# Nanobody interface with a bacterial AMMECR1 domain-containing protein

Target sequence: MSSTSDLVFSPAQREALLGLAWESIERGLHGERIRLDASHYDDVLGADGASFVTLNLSGNLRGCIGSLEAHQPLVLDVSSNAHSAAFRDPRFSPVSARDLPQLDIHISVLTPASPMTFRSEAHLIEQLQPGVDGLILSLGTQRGTFLPSVWESLPDARDFLQQLKRKAGLPADFWSDDVRVDRYSTVSVSR

Starting nanobody (VHH): QVQLVESGGGLVQAGGSLRLSCTASGYISKILGSAWYRQAPGKERELVAAIYGNGGIDYADSVKGRFTISRDNTKNTVSLQMDSLKPEDTAVYYCNAEVLSRSGNFPIDFWGQGTQVTVSS

Backbone model:
């Protein structure tokens, strides 16, 4: 089960995703939504995917919206997240036409998550790859997800896992053999 | 590195009040937003109130007019004043803070351990 290493975008596919994100934002400035038919895209771009769209304005974070699970074709997900990052991220004011010349778009596409196998919490911790792994921790209905970027602030794998438990609504020192952990990574698309 | 510590939970009779407090410590480059979430038994965790760096405030419909979120930037503290409490407000309340990554390019959220609020009839 090595699905994470299989997700690679061609230059044309990268250009298409970035172009969709830009067009989605440009149309949004006029109160419009981009209209897409996923069947008009190749199998990779038209397949269900999960993405984050991050906007920077003159080097400063200006919006970041994404999907943690694949629920729709990737092209629709990117287009929707781009619009939301620009106009519906409550942490920031909506993007204006004046912002466009200094706006940078970064797209992170999540690889499919794969179940991890471990005998103990210590064994799980030994397997984690700081700076690389995104994790989904679940126990029944409790669930928490960290993107790989979280390692910037939590470089120690034990601290990373403790905070992930808190995000899932579990005590930081909690452990049970019923805990499930899936790992994924992200593929960056920018420029 | 960033740690969030909640206080102020407990047992209260319906109609009563509680004030929750959450203090962030450790290295914090910039706080993009702070929030209170709650999770009742058998339910998913839901947003209760959020306050953003720009001053924007959101409340869940079920608490509007009864709960007030506030922030003290000098102490890195966010508070939730809960008035006119009802039994359906019984839940574990979690503090959340979204901070700017060290690179300045990505938001990262941190969570507290949670504090129990129990409203008896």
């Amino acid at each position: 089960m090595s699905s994470t290493s299989d997700l690679v975008f061609s230059p044309a596919q990268r250009e298409a995703l970035l172009g969709l994100a830009w067009e989605s934002i440009e149309r949004g400035l006029h109160g419009e939504r981009i209209r897409l038919d996923a069947s008009h895209y190749d199998d990779v771009l038209g397949a269900d995917g999960a993405s984050f769209v991050t906007l920077n304005l003159s080097g400063n974070l200006r919006g970041c919206i994404g999907s943690l699970e694949a629920h729709q074709p990737l092209v629709l997900d990117v287009s929707s997240n781009a619009h939301s990052a620009a106009f519906r991220d409550p942490r920031f004011s909506p993007v204006s036409a004046r912002d466009l010349p200094q706006l940078d778009i970064h797209i992170s596409v999540l690889t499919p998550a794969s179940p991890m196998t471990f005998r103990s919490e210590a064994h799980l911790i030994e397997q984690l790859q700081p700076g690389v792994d995104g994790l989904i921790l679940s126990l029944g209905t409790q669930r928490g997800t960290f993107l790989p970027s979280v390692w910037e602030s939590l470089p120690d794998a034990r601290d990373f896992l403790q905070q992930l438990k808190r995000k899932a609504g579990l005590p930081a020192d909690f452990w049970s053999d019923d805990v499930r952990v899936d790992r994924y990574s992200t593929v960056s698309v920018s420029r | 590195q960033v740690q969030l510590v909640e206080s102020g939970g407990g047992l209260v009779q319906a109609g009563g009040s509680l004030r929750l407090s959450c203090t962030a410590s450790g290295y914090i480059s910039k706080i993009l937003g702070s929030a209170w979430y709650r999770q009742a038994p058998g339910k998913e965790r839901e947003l209760v109130a959020a306050i953003y760096g720009n001053g924007g405030i959101d409340y869940a419909d079920s608490v509007k007019g009864r709960f007030t979120i506030s922030r003290d930037n000098t102490k890195n503290t966010v508070s939730l004043q809960m008035d006119s409490l009802k039994p359906e407000d019984t839940a574990v309340y979690y503090c959340n803070a979204e901070v700017l990554s060290r690179s300045g390019n990505f938001p990262i959220d941190f969570w507290g351990q949670g504090t129990q609020v129990t409203v008896s009839s």

Numbering is sequential along each chain and follows no antibody scheme. Every structure and binding outcome here is computed rather than measured.

At the start, the binder's CDR3 loop covers target Leu61, Cys64 and the largely helical stretch from Ser149 to Leu154. Binder Leu32, Tyr52 and Glu98 meet the target's Pro90–Arg91 loop, while the framework rests against a helix bearing target Arg166 and Lys167. Below, residues belong to the binder unless marked as the target's.

## CDR3 and its neighbouring loops

Due to p.Ser103Arg, p.Phe106Ser and p.Phe110Asn, the predicted interaction is severely undermined. The mutant cannot be placed reliably, plausibly because it gives up the serine that hydrogen-bonds to target Glu152 and two aromatic rings, one against target Cys64, Leu147 and Ser149, the other against target Leu154 and Gln163.

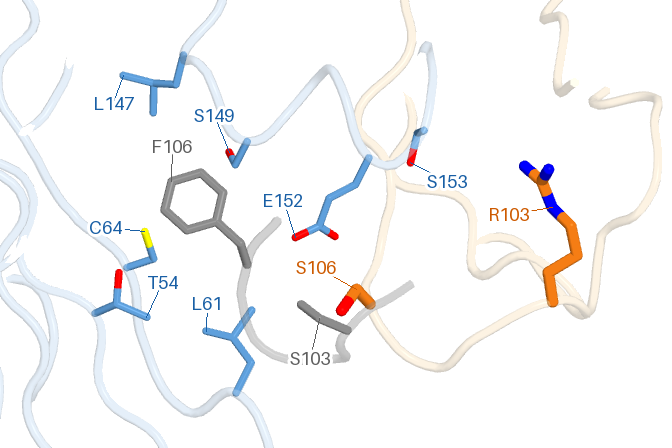
Swaps p.Phe106Ser and p.Ser103Arg on the earlier pose, with old side chains gray, new ones orange and target residues, including Cys64, Ser149 and Glu152, blue. In every panel, a dashed line is a polar contact in that particular model; the text goes by what most predictions agree on, which may be fewer bonds.

For p.Arg102Pro, p.Asn105Lys and p.Ile108Val, the model expects binding to rise, and this mutant becomes the working design. Pro102 rests against target Glu152 and Ser153, which arginine only grazes, and may stiffen the loop. Val108 keeps isoleucine's contacts with target Val150 and Ser153, while Lys105 loses asparagine's hydrogen bond to target Asn56. No single swap can take the credit.

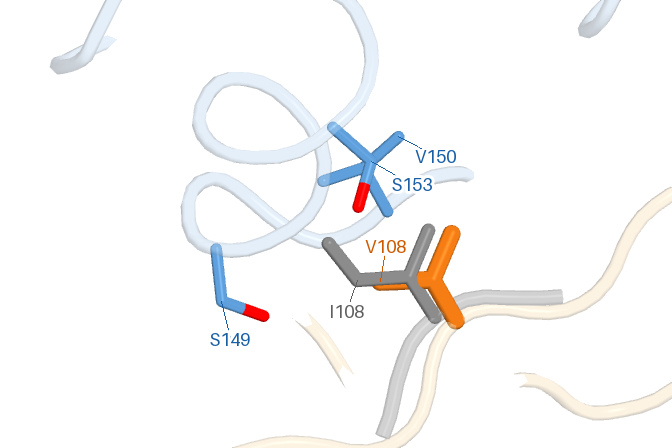
Swap p.Ile108Val beside target Ser149, Val150 and Ser153.

With p.Leu32Asp and p.Val108Ser, the binder is predicted to hold the target far more loosely. No dependable pose emerges. Leu32 now lies against target Phe92, and Val108 against target Val150 and Ser153, so polar replacements probably sacrifice hydrophobic contact.

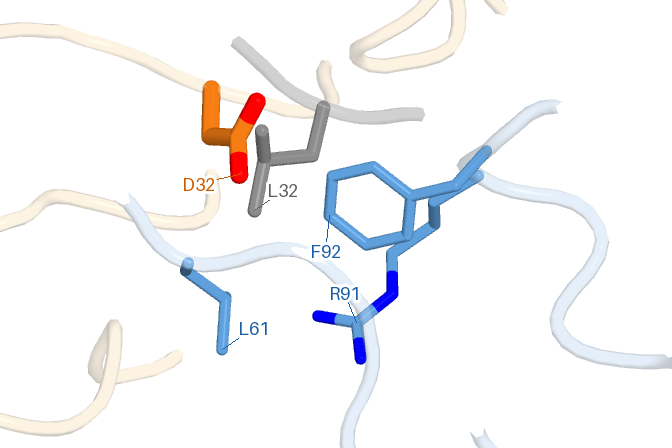
Swap p.Leu32Asp beside target Leu61, Arg91 and Phe92.

Against the working design, the mutant with p.Pro102Tyr, p.Ser103Tyr and p.Gly104Val is computed to be far worse. Its placement is uncertain. Bulkier residues may distort the turn where Pro102 and Ser103 meet target Glu152 and flexible Gly104 pairs backbone to backbone with target Leu61.

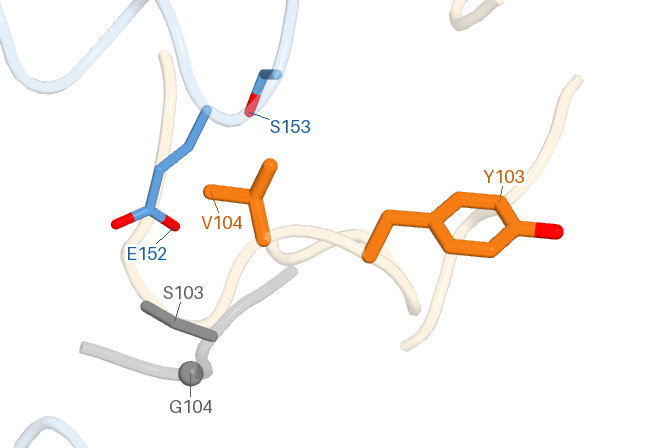
Swaps p.Gly104Val and p.Ser103Tyr on the earlier pose, with target Glu152 and Ser153.

Our model estimates that p.Lys30Glu, p.Asn54Ser and p.Val99Leu greatly diminish binding. Position 54 trades a hydrogen bond to the backbone of target Pro90 for bonds to target Glu126, outside the original site. Positions 30 and 99 make no lasting contact before or after, so any effect of theirs may be indirect.

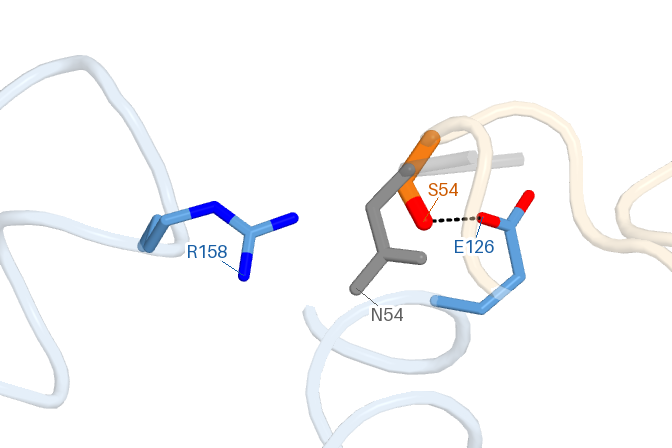
Swap p.Asn54Ser near target Glu126 and Arg158, with the old binder overlaid on the new pose.

As far as predicted binding goes, p.Asn54Asp, p.Ser103Gly and p.Phe106His are highly detrimental. The model finds no convincing arrangement. Aspartate lacks the amide that can donate a hydrogen bond to target Pro90, glycine has no hydroxyl for target Glu152, and histidine offers target Thr54 and Ser149 a smaller, more polar ring.

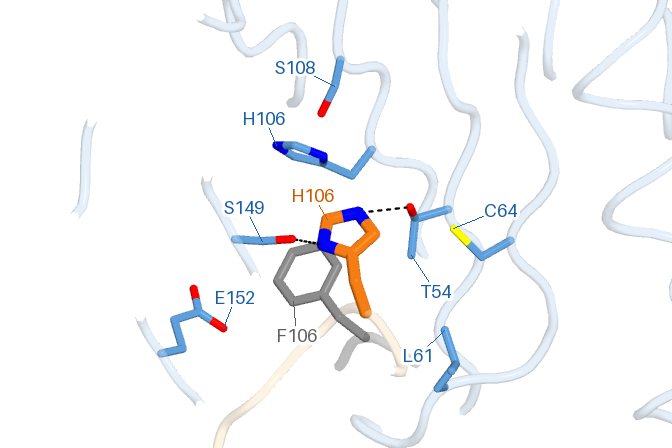
Swap p.Phe106His among target Thr54, Leu61, His106 and Ser149.

## Hydrophobic contacts at target Leu61 and Leu154

Due to p.Leu32Ile, p.Leu100Phe and p.Phe110Tyr, the modelled interaction is greatly weakened. The binder sits differently: positions 32 and 100 leave target Phe92 and Leu61 for the target's Glu126–Gln129 stretch, and position 110 loses target Leu154 and Gln163. These swaps are chemically mild, which suggests that shape matters here.

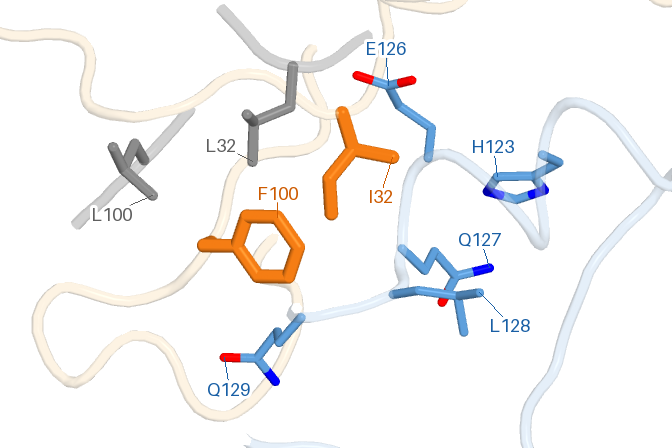
Swaps p.Leu32Ile and p.Leu100Phe near target Glu126, Gln127 and Gln129, with the old binder overlaid on the new pose.

For p.Leu100Ala, p.Phe106Leu and p.Phe110Leu, the model expects binding to fall sharply. The pose is unresolved. All three side chains stay hydrophobic but shrink, perhaps leaving too little surface against target Leu61, Ser149 and Leu154, respectively.

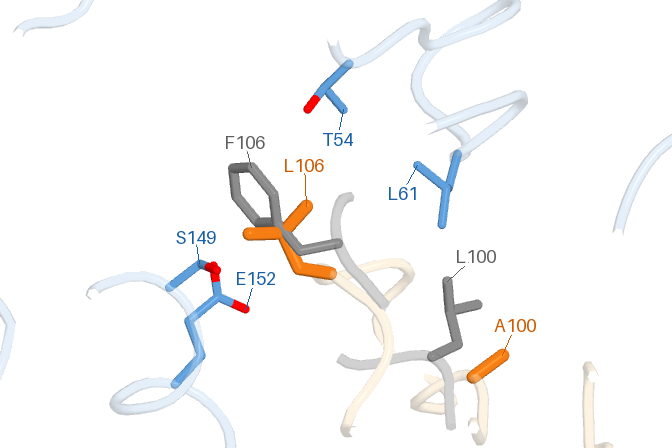
Swaps p.Phe106Leu and p.Leu100Ala on the earlier pose, with target Thr54, Leu61 and Ser149.

## The target's Arg91 loop and Glu152 helix

With p.Ser29Arg and p.Glu98Asp, the binder is predicted to hold the target more tightly, and both swaps enter the working design. The shorter Asp98 keeps the salt bridge to target Arg91 and adds close packing with it, while Arg29 just reaches target Asn60. Either could account for the gain.

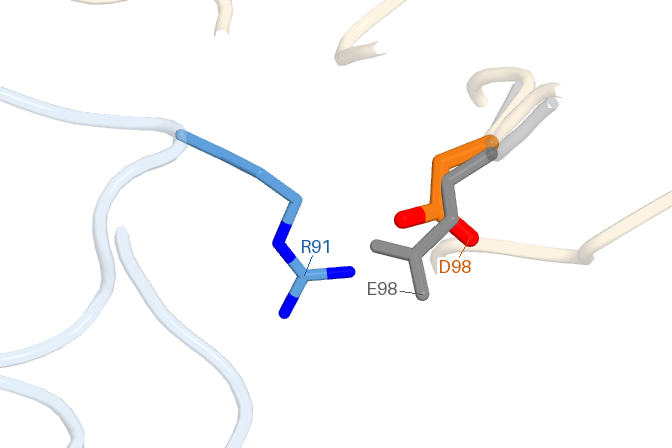
Swap p.Glu98Asp beside target Arg91.

Compared with the working design, the mutant with p.Tyr52Phe and p.Ser101Ile is computed to be worse. Phe52 still meets target Pro90, but Ile101 loses serine's hydrogen bond to target Glu152 and leans on target Ser153. Leu100 and Pro102 lose their packing, which new contacts from Lys105 and Phe110 apparently fail to offset.

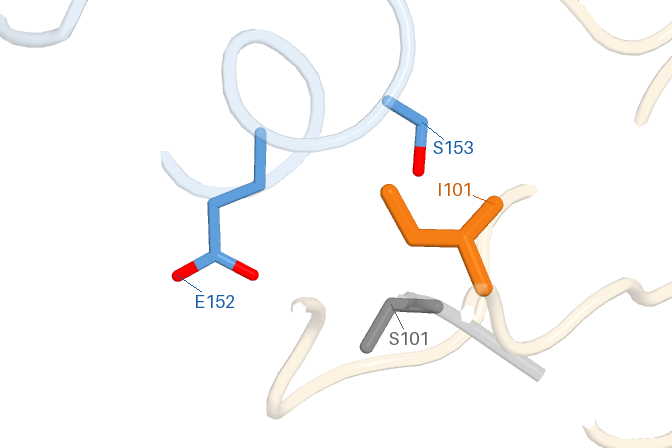
Swap p.Ser101Ile beside target Glu152 and Ser153.

Our model estimates that p.Leu32Tyr and p.Ser101His sharply diminish binding. Tyr32 keeps target Phe92 but exchanges target Arg91 for Leu61, and His101 moves from target Glu152 to Ser153. Although Asn54 and Lys105 gain contacts, the Asp98 salt bridge and some Leu100 and Pro102 packing disappear, suggesting that the larger side chains displace their neighbours.

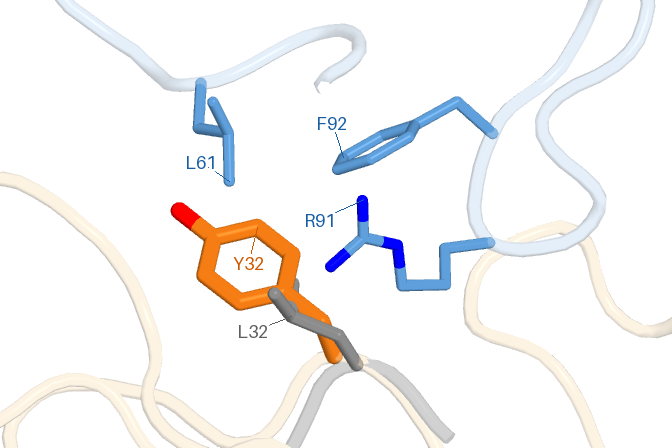
Swap p.Leu32Tyr beside target Leu61, Arg91 and Phe92.

For predicted binding, p.Gly53Leu, p.Asn54Ser and p.Leu100Ser are together beneficial, and all join the working design. Leu53 and Ser54 both lie against target Phe92, and Ser54 hydrogen-bonds to the backbone of target Pro90 and Arg91. Tyr52 gains target Arg91, and Lys105 engages target Asn56. These additions seem to outweigh Ser100's fainter contact with target Leu61. The earlier setback involving p.Asn54Ser therefore appears to depend on its context.

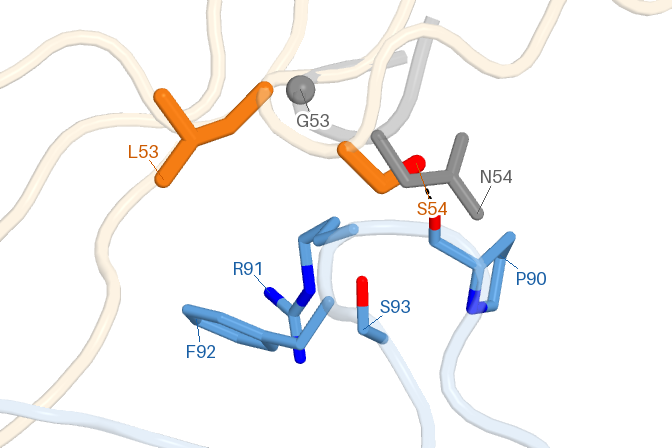
Swaps p.Asn54Ser and p.Gly53Leu beside target Pro90, Arg91 and Phe92.

Due to p.Tyr52Trp, p.Val108Leu and p.Phe110Gln, the predicted interaction is badly undermined. No trustworthy pose results. Tryptophan may crowd target Pro90 and Arg91, leucine changes the shape facing target Val150, and glutamine removes the ring covering target Leu154.

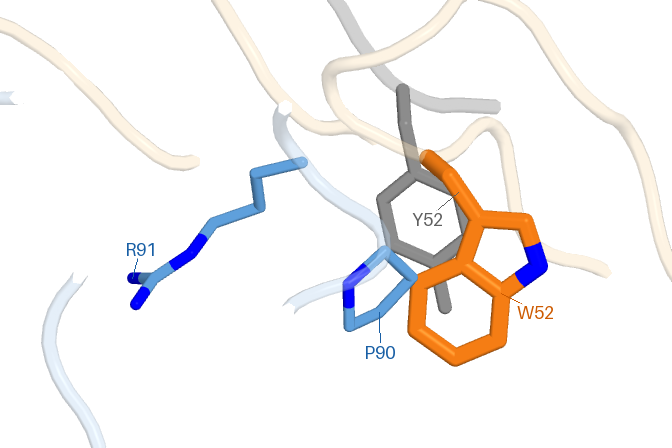
Swap p.Tyr52Trp on the earlier pose, with target Pro90 and Arg91.

For p.Tyr52Phe and p.Ser101Ala, the model expects binding to hold roughly steady, and the working design stays unchanged. Phe52 retains target Pro90 and Arg91, and Ala101 touches target Glu152 without a hydrogen bond, though Lys105 loses its packing with target Asn56. Both hydroxyls look dispensable, which points to bulk as the likelier problem with isoleucine and histidine at 101.

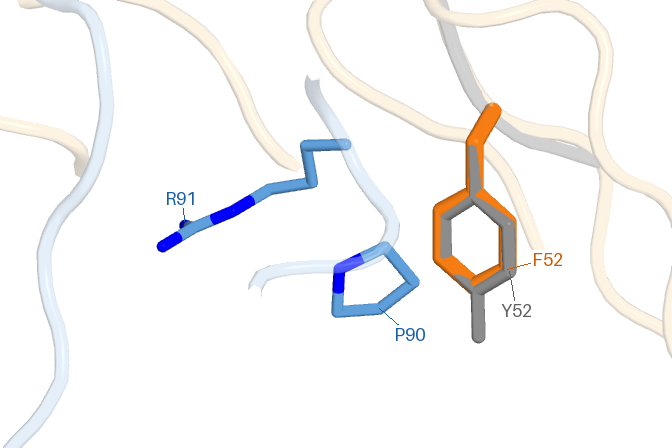
Swap p.Tyr52Phe beside target Pro90 and Arg91.

With p.Tyr52Phe, p.Ser54Leu and p.Phe110Pro, the binder is expected to grip far more loosely. It cannot be positioned with confidence. Since Phe52 is tolerated in the preceding mutant, suspicion falls on Leu54, which has no hydroxyl for target Pro90, and Pro110, which removes an aromatic ring and constrains the backbone.

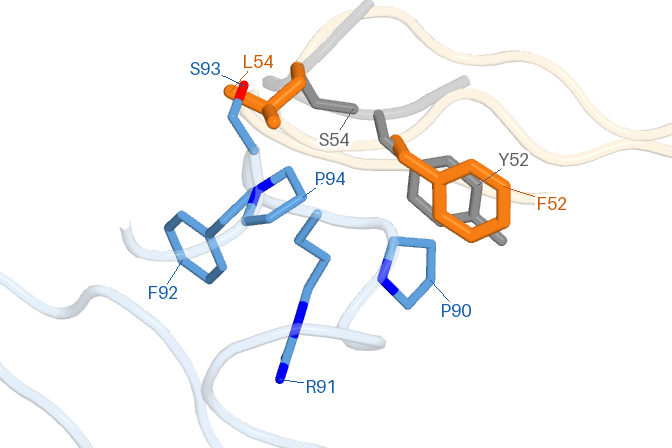
Swaps p.Ser54Leu and p.Tyr52Phe on the earlier pose, with target Pro90, Arg91 and Phe92.

## The flanks at target Asn60 and Lys167

Against the working design, the mutant with p.Arg29Lys and p.Ser34Met is computed to be about equivalent and is not kept. The hydrogen bond that Arg29 now makes to target Asn60 disappears, as does one from the Trp111 backbone to target Gln163, at little apparent cost. Position 34 has no stable contact either way.

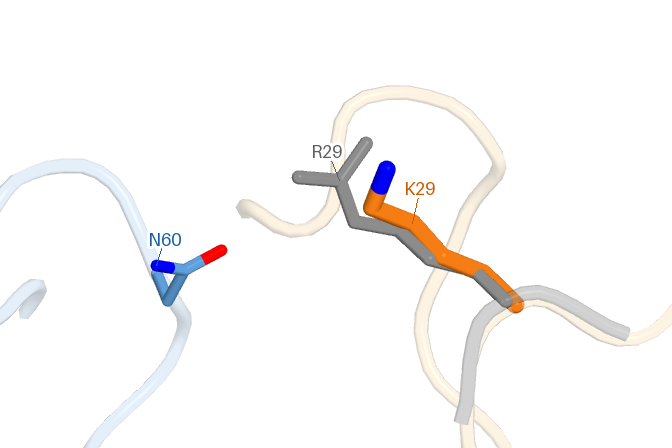
Swap p.Arg29Lys beside target Asn60.

Our model estimates that p.Ser103Asn, p.Asp109Glu and p.Phe110Arg greatly diminish binding. No reliable complex is found. Longer side chains may misalign the hydrogen bonds to target Glu152 and the salt bridge to target Lys167, while arginine brings charge to hydrophobic target Leu154.

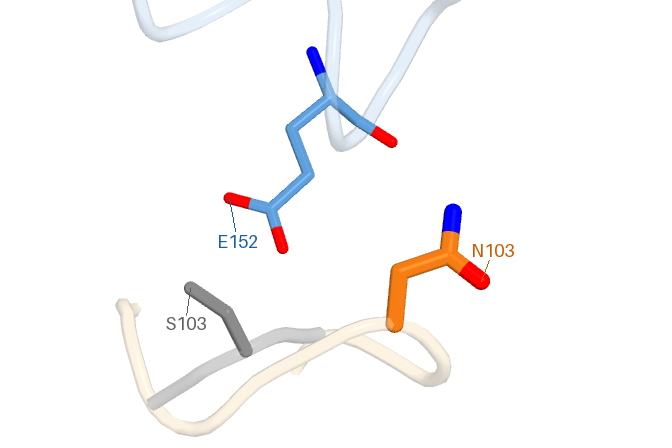
Swap p.Ser103Asn on the earlier pose, with target Glu152.

## The whole interface

The best design carries p.Ser29Arg, p.Gly53Leu, p.Asn54Ser, p.Glu98Asp, p.Leu100Ser, p.Arg102Pro, p.Asn105Lys and p.Ile108Val. Its interface is confidently modelled, and it is predicted to bind far better than the starting nanobody.

Final sequence: QVQLVESGGGLVQAGGSLRLSCTASGYIRKILGSAWYRQAPGKERELVAAIYLSGGIDYADSVKGRFTISRDNTKNTVSLQMDSLKPEDTAVYYCNADVSSPSGKFPVDFWGQGTQVTVSS

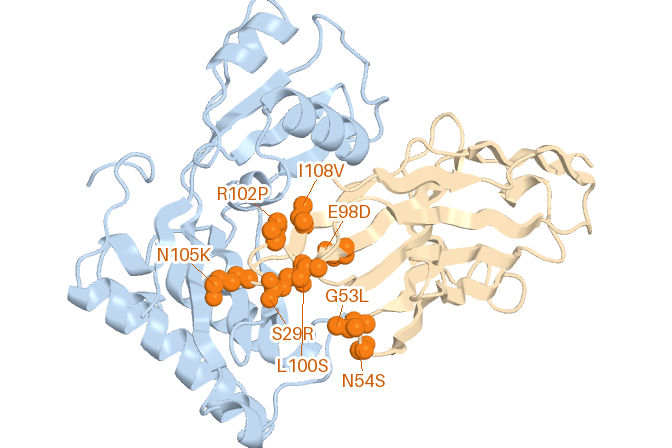
The final complex, with the target pale blue, the binder pale orange and side chains that differ from the start as orange spheres.

At the target's Pro90–Phe92 loop, the predictions favor an acid at binder position 98 to pair with target Arg91, leucines at 32 and 53 against target Phe92, tyrosine or phenylalanine at 52, and a small hydrogen-bond donor at 54.

Along the target's Ser149–Leu154 stretch, they favor a compact turn, with serine or alanine at 101 followed by Pro102, Ser103 and Gly104, then hydrophobic packing from Phe106, Val108 and Phe110. Pro107 against target Leu61 and Cys64, and Arg45, Asp109 and Trp111 around target Lys167, complete the modelled interface. Positions 29 and 100 allow some latitude.

The predictions argue against bulk at 101 and against replacing Ser103, Phe106 or Phe110. Every mutant altering one of those three fares far worse, though always alongside other swaps, so their individual importance remains an inference.